# Editing a nanobody against a gene transfer agent family protein

The target was a gene transfer agent family protein from an unclassified Mesorhizobium.

Target sequence: MSASDKFTVAAHFGDGDKDFCLKSKTGDSLDLLRELERKFDAGIFVLFRQIYSGTYRLDVIREVIRTGLIGGGATTQEAAALIKTYFDHEPLTEHAALALEVLGAILFGKGEAVPAEFAA

Starting nanobody, numbered sequentially along the chain: QVQLQESGGGLVQAGDSLRLSCTTSGSPISNLAMGWFRQAPGEEREFGASITLSGNTNYADSVKGRFTISRDNAKNTVYLQMNSLKAEDTAVYYCAAAVVFGDLRLEAVDYWGQGTQVTVSS

In silico complex, binder last:
Amino acid sequence: MSASDKFTVAAHFGDGDKDFCLKSKTGDSLDLLRELERKFDAGIFVLFRQIYSGTYRLDVIREVIRTGLIGGGATTQEAAALIKTYFDHEPLTEHAALALEVLGAILFGKGEAVPAEFAA
Amino acid sequence: QVQLQESGGGLVQAGDSLRLSCTTSGSPISNLAMGWFRQAPGEEREFGASITLSGNTNYADSVKGRFTISRDNAKNTVYLQMNSLKAEDTAVYYCAAAVVFGDLRLEAVDYWGQGTQVTVSS
Repeated sequence: MSASDKFTVAAHFGDGDKDFCLKSKTGDSLDLLRELERKFDAGIFVLFRQIYSGTYRLDVIREVIRTGLIGGGATTQEAAALIKTYFDHEPLTEHAALALEVLGAILFGKGEAVPAEFAA
Repeated sequence: QVQLQESGGGLVQAGDSLRLSCTTSGSPISNLAMGWFRQAPGEEREFGASITLSGNTNYADSVKGRFTISRDNAKNTVYLQMNSLKAEDTAVYYCAAAVVFGDLRLEAVDYWGQGTQVTVSS
């Protein structure tokens, strides 16, 4: 079982099933996470808590999904096109649920129990 | 805290369909992995079906193709549609929820409902 399976979320987005992962396939595996931290000037766990508590900015959930698509195997151009075409097709709270799962997978591993203090 | 309330159980004949509902309060289900587990008399509680935050489903082999789990986040409700019921499906069915990112497993469940009895007669 590869390490990427533990951190990869398969979910429907736009026109079909997509893979989402916040580990980079090339270079340093943490580069995608660092890009998110740099862009929002916040740690990954802070972003997770913002989404969990419903205090997220729109851009955070959009960028988590876009970045997740790239780590899941989409090119930058493909991910941008998917976001441009489909992000407006669902309520923001559905996107927030997906973004939360994608962040949760990288933070805790898929299927692992999350202590309540981390979600608060 | 999160509270779960099942409904829809009852006595049915083999071959019938039944739909269970589980309504949550205290937290939006959009933040929770949800599932249905079942326990027959004298048996341990076993996995039936689960649904992730993003809508991915997983099923025990014994119910695959006959049961369908779904969620309606706007209504804070998760459903289990049970078709082609068999006598061996007789059990107490428990709604389950957890803060888990991925498939819900028995040992990771944070919140349980009180259970609803499903009895399938031959």

All structures and binding effects here were predicted by computation, and none was measured.

## The three binding loops

The first candidate was S30N/G102R. In the binder's CDR1, S30 grazed target A97, while G102 in CDR3 lay lightly against target E101, K110 and G111. With these edits applied, predicted binding fell sharply. The model could not place the binder reliably, so no new contacts could be read. Arginine may have needed more room than the glycine site offered, but the two edits were not separated.

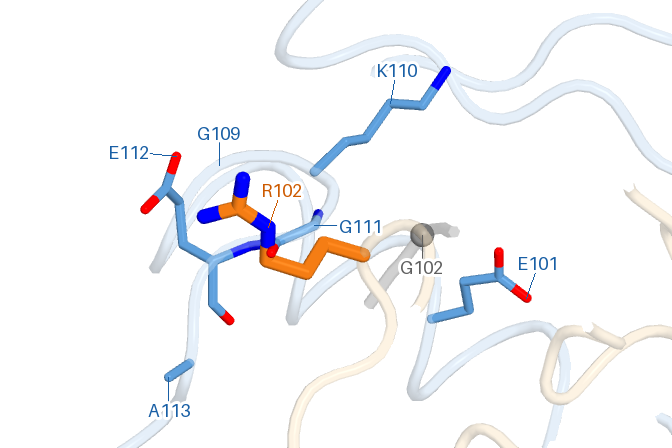
G102R laid onto the earlier pose near target E101, K110 and G111, with the old side chain gray, the new one orange and target residues blue. Dashes in these pictures mark polar contacts in a single prediction; some don't hold up in repeat predictions, and the text doesn't count them.

V99F changed a CDR3 valine that packed against target V114 and shared a backbone hydrogen bond with it. The predicted change in binding was a decrease. Phenylalanine kept both interactions and also reached target Y52 and A119. The contacts did not explain the loss, and touching more of the target was evidently no guarantee of a better fit.

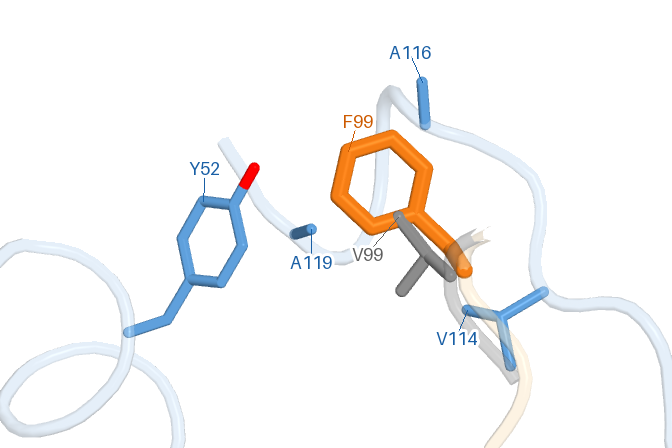
V99F beside target Y52, V114 and A119.

L53Y/S54Y altered two neighbors in CDR2. L53 rested on target L100 and E101, and S54 hydrogen-bonded to target E101 through both backbone and side chain. The pair was predicted to be strongly unfavorable for binding. No dependable pose emerged, perhaps because two aromatic rings crowded a loop that lay close to the target helix.

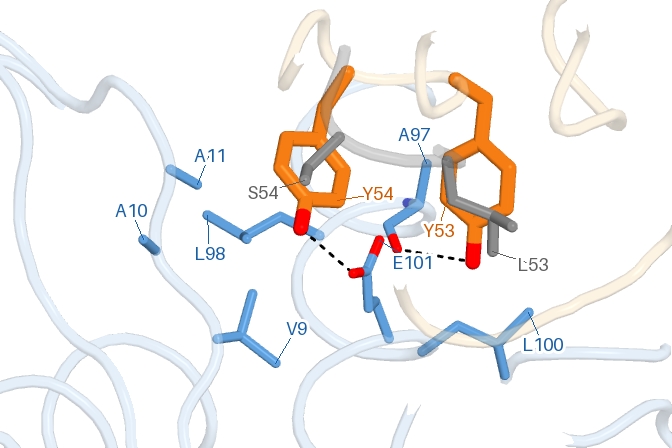
L53Y/S54Y near target A97, L98, L100 and E101.

## CDR3 and its neighbors

V100T/A108L changed two CDR3 residues: V100, which lay against target G111, and A108, which only brushed target G111 and A113. According to the structural model, the edits increased binding, and the candidate became the running best. T100 hydrogen-bonded to the backbone of target E112, and L108 packed against target A113. Threonine adds a hydroxyl to a valine-like shape, which suits exposed backbone, while leucine reaches farther than alanine. Either or both could have supplied the gain.

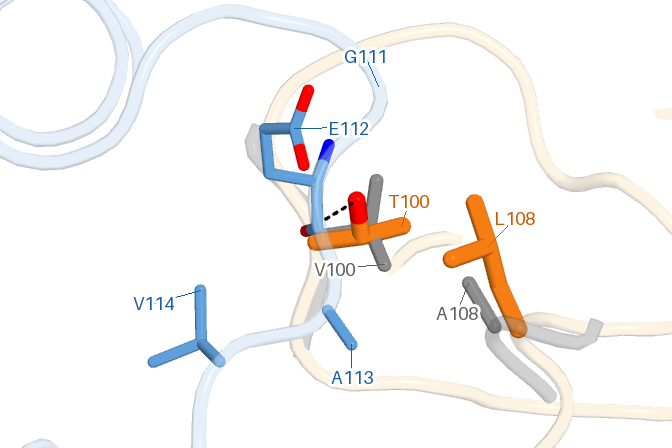
V100T/A108L along target G111, E112 and A113.

L53F/S54A/F101L combined edits to the CDR2 pair on target L100 and E101 with one in CDR3. There, F101 nestled among target F48, L100, E101, G104, F108 and V114, and its backbone bonded to target G111. With these edits in place, the binder was predicted to perform far below the running best. Its position became uncertain. The lost serine hydroxyl, the bulkier residue 53 and the smaller residue 101 were all plausible causes.

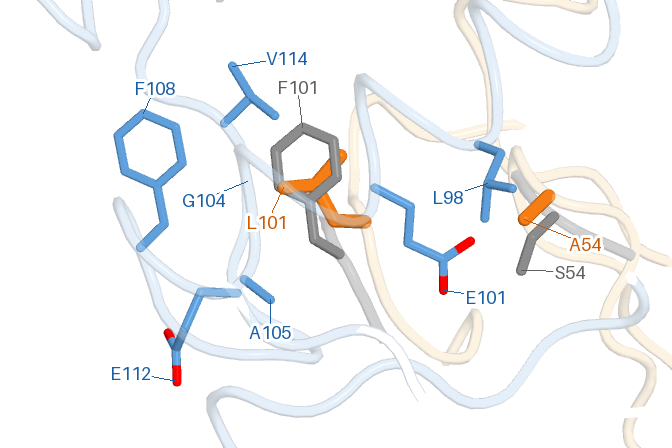
S54A and F101L of L53F/S54A/F101L, near target E101, G104 and F108.

N31W/T100Y/F101N replaced the same phenylalanine, the threonine bonded to target E112, and N31 in CDR1. That asparagine packed against target Y52 and L100 and hydrogen-bonded to the backbone of the tyrosine. Relative to the running best, the candidate was a far poorer predicted binder. It had no trustworthy pose, and with three contact sites changed together, no single edit could be blamed.

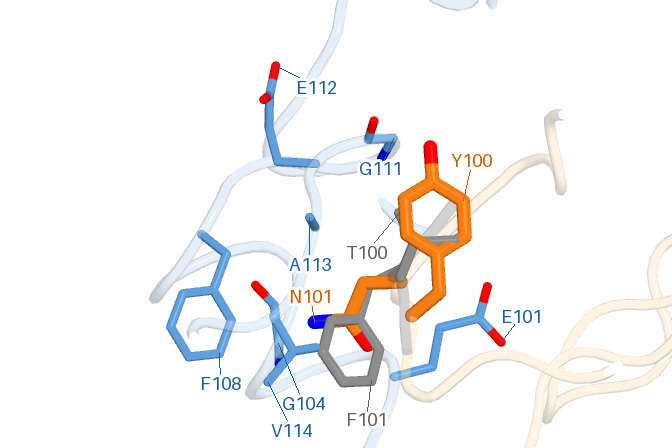
T100Y and F101N of N31W/T100Y/F101N, near target F108, G111 and E112.

D110Q changed a CDR3 aspartate that had no consistent contact with the target. When it was applied, predicted binding went up, and the edit was carried forward. Q110 packed against target A113 and hydrogen-bonded to the backbone of target V114. Binder S54 and L108 gained packing on target L98 and E112 respectively, although binder F101 and R105 lost their hydrogen bonds to target G111. Glutamine is longer than aspartate, uncharged and able to donate hydrogen bonds, which probably suited this backbone near the acidic target E112.

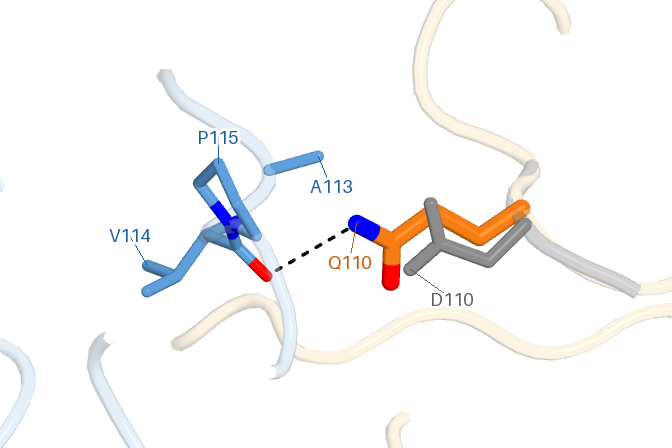
D110Q beside target A113, V114 and P115.

## Contacts around the target helices

N31V/T52A replaced the asparagine bonded to target Y52 and a CDR2 threonine that skimmed target E101. The computed effect on binding was a decrease. V31 still packed against target Y52 and L100 but could not form the hydrogen bond, and A52 remained a marginal contact. Binder R71 gained a salt bridge to target E94, while S54 lost its packing on target L98. The missing bond at position 31 was a likely cost, though it was not isolated.

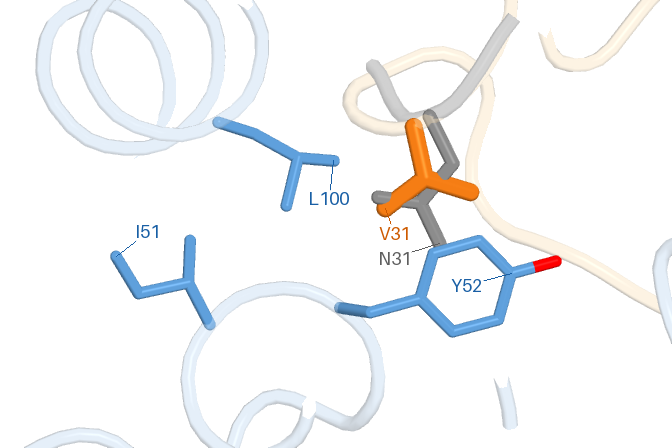
N31V of N31V/T52A, beside target I51, Y52 and L100.

F101N came next on its own, replacing the ring that lay among target F48, L100, E101, G104, F108 and V114. It was highly unfavorable for predicted binding. Asparagine hydrogen-bonded to the backbones of target G104 and G109 but packed only against the former. Binder R105 regained its bond to target G111, while S54, L108 and Q110 each lost packing. New hydrogen bonds apparently could not substitute for a large nonpolar group in this hollow.

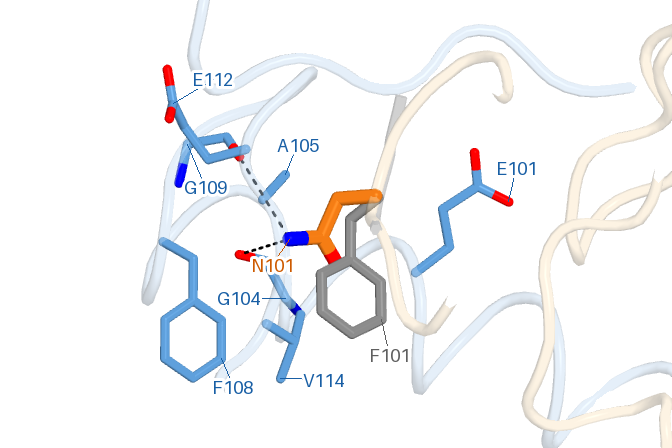
F101N near target E101, G104, F108 and G109.

V99W/F101Q altered both that ring and the valine paired with target V114. According to the structural model, binding decreased greatly, and the complex had no reliable arrangement. The result agreed with the earlier single edits, in which an aromatic residue at 99 and an amide at 101 had each been detrimental.

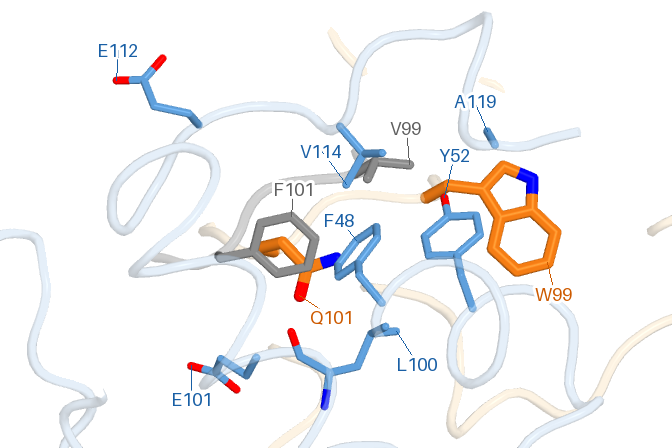
V99W/F101Q near target F48, Y52, L100 and V114.

G102W changed the CDR3 glycine, which by then just grazed target K110. With tryptophan in place, the binder fell far short of the running best in predicted binding. The model no longer settled on a pose. This single edit suggested that the loop needed either the small size of glycine or its unusual backbone freedom, as G102R had also implied.

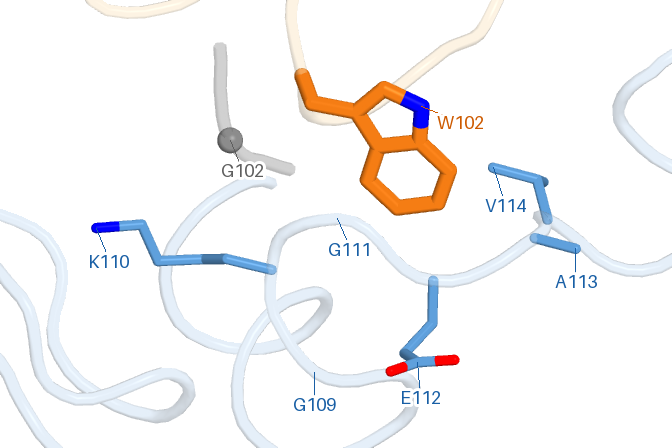
G102W beside the target loop from G109 to V114.

## CDR2 and CDR1

L53M replaced the leucine that packed against target L100 and E101 and made a backbone hydrogen bond to the latter. Relative to the running best, it gave a roughly equivalent predicted binder and was not kept. Methionine packed against the same two residues without the backbone bond, and binder F101 gained contact with target A105. One flexible nonpolar side chain seemed to serve about as well as the other.

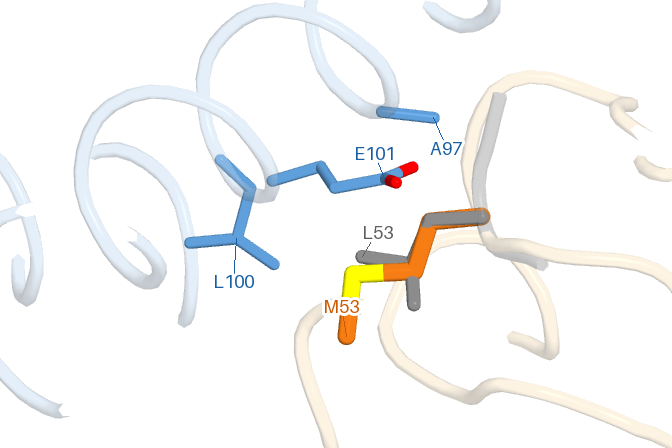
L53M against target A97, L100 and E101.

S30T/T52R/L53M paired that edit with changes to two peripheral residues: S30, lightly touching target A97 and L100, and T52, lightly touching target E101. With all three applied, predicted binding rose, making this the running best. R52 packed against target E101, formed a salt bridge with it and took over a hydrogen bond to the target A10 backbone from binder N56. T30 and M53 both reached target A97, while binder F101 gained target A105 and lost target L100. Since L53M alone had been neutral, the other edits probably mattered. The charge pairing was an attractive explanation, but T52R was not tested alone.

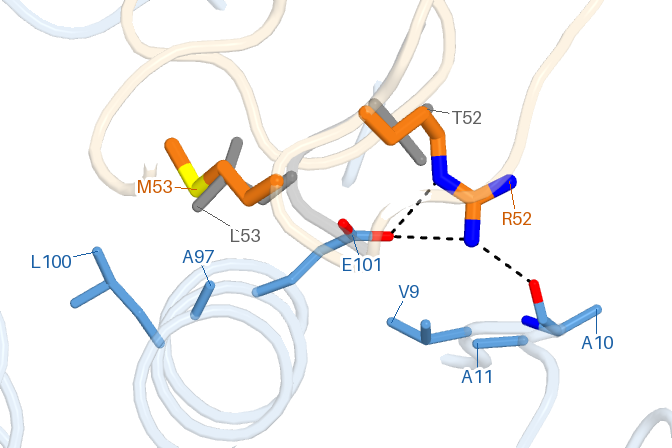
T52R and L53M of S30T/T52R/L53M, near target A10, A97, L100 and E101.

N31M/M53I changed the asparagine bonded to target Y52 and the methionine spanning target A97, L100 and E101. The predicted change in binding was a large decrease. Both new residues kept their packing partners, but M31 lacked the hydrogen bond. Binder S54 gained packing on target E101, and F101 lost target A105. The missing bond or the stiffer, branched isoleucine may have contributed, though the contacts hardly explained so large a fall.

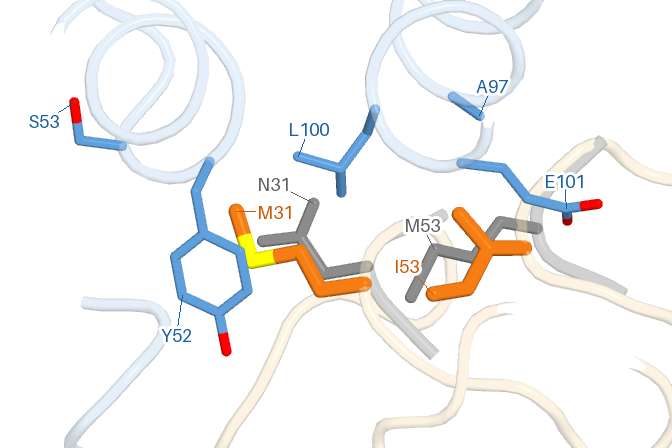
N31M/M53I near target Y52, A97, L100 and E101.

## Across the interface

N31Q/V99N/L108I edited N31 on target Y52 and L100, V99 on target V114 and A116, and L108 on target E112 and A113. The combination was predicted to be very unfavorable for binding. Q31 only skimmed target Y52, N99 held target V114 but lost A116, and I108 made no steady contact. Binder T30 and M53 also lost packing. Glutamine and isoleucine resemble the residues they replaced, so side-chain length and branching appeared to matter as well as chemical class.

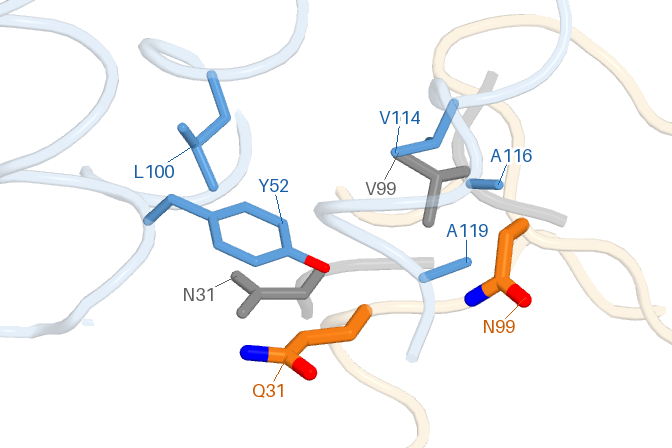
N31Q and V99N of N31Q/V99N/L108I, near target Y52, L100, V114 and A116.

N31L/N56S/Q110D changed three hydrogen-bonding residues. N31 bonded to the backbone of target Y52, N56 in CDR2 to that of target H12 while resting on A11, and Q110 to that of target V114. According to the structural model, binding decreased steeply. L31 merely packed against target Y52, S56 bonded to target A10 instead, and D110 lost contact. Binder M53 also shed several interactions. Reversing the helpful D110Q probably accounted for some of the loss, and once again a replacement at 31 had failed to keep its hydrogen bond.

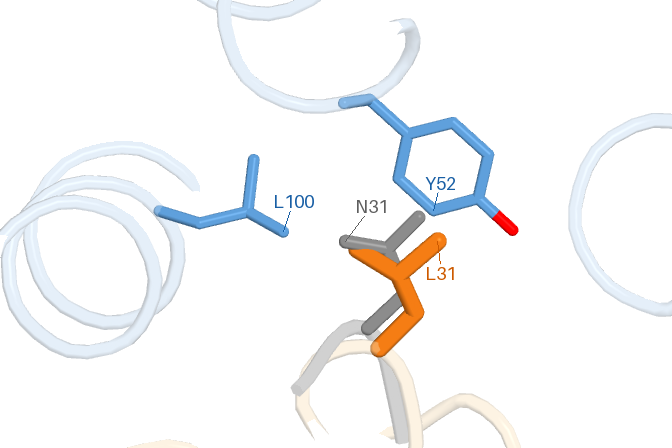
N31L of N31L/N56S/Q110D, beside target Y52 and L100.

S54Y/F101L/G102R replaced the serine on target L98 and E101, the ring among target F48, E101, G104, A105 and F108, and the glycine near target K110. With these edits in place, the binder was predicted to trail the running best by a wide margin. No credible pose was found. Each edit had already appeared in a poorly faring combination, and crowding at 54 and 102 or underfilling at 101 could all have contributed.

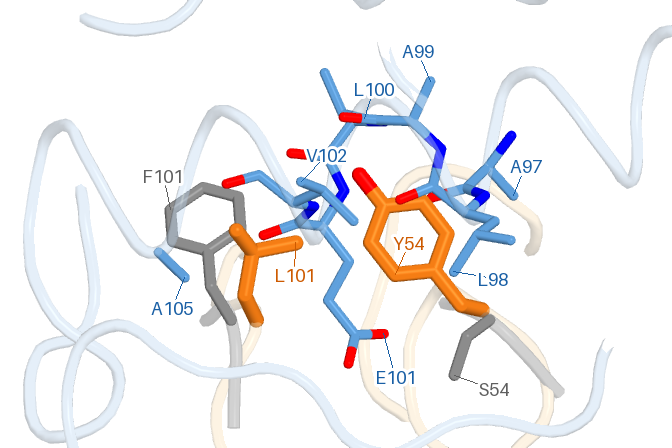
S54Y and F101L of S54Y/F101L/G102R, laid onto the earlier pose near target L98, E101 and A105.

S54G/F101K/L108R changed the same serine and phenylalanine, along with the leucine on target E112 and A113. Relative to the running best, it was a much poorer predicted binder. The model could not position it with confidence. Glycine removed the hydroxyl that had bonded to target E101, and lysine brought charge to a largely nonpolar hollow, but the individual costs remained unknown.

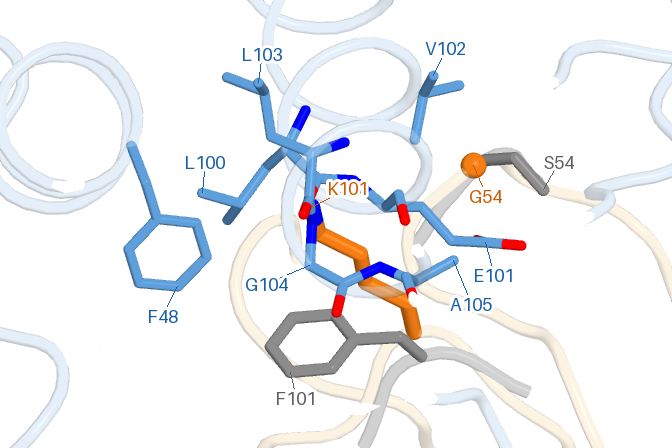
S54G and F101K of S54G/F101K/L108R, laid onto the earlier pose near target F48, E101 and G104.

## What the target wants from a binder

The best design overall carried S30T/T52R/L53M/V100T/A108L/D110Q. It had a confidently modelled interface and was predicted to bind far better than the starting nanobody.

Final sequence: QVQLQESGGGLVQAGDSLRLSCTTSGSPITNLAMGWFRQAPGEEREFGASIRMSGNTNYADSVKGRFTISRDNAKNTVYLQMNSLKAEDTAVYYCAAAVTFGDLRLELVQYWGQGTQVTVSS

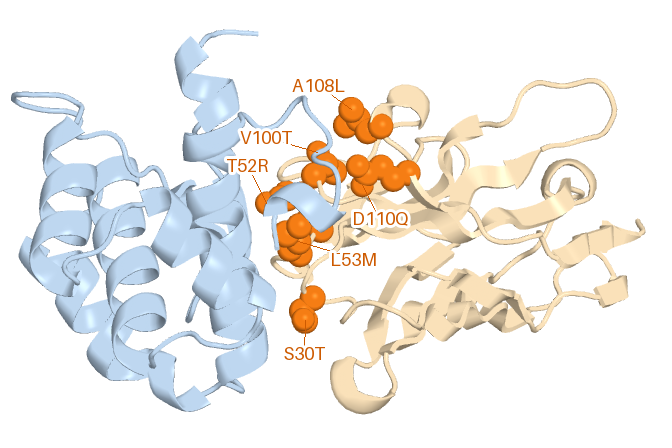
The whole final complex, with the target pale blue, the binder pale orange and side chains that differ from the start as orange spheres.

The predictions favored a core of phenylalanine at binder position 101, among target F48, G104, A105 and F108, with glycine beside it at 102. Along target E112 to V114, they favored a compact valine at 99, leucine at 108, and neutral hydrogen-bonding residues at 100 and 110, namely threonine and glutamine.

Around target E101, the preferred binder had arginine at 52 for charge pairing, leucine or methionine at 53 for packing, and a small hydroxyl from serine at 54. Its T30 rested on target A97, while N31 and N56 bonded to the backbones of target Y52 and H12. Every candidate that replaced N31 or S54 fared worse, though always with other edits present.

The predictions argued against polar residues at binder position 101, bulk at 102, aromatic rings at 99 and aspartate at 110, and less directly against aromatic rings at 53 and 54. They favored keeping the established core and strengthening the light contacts around it.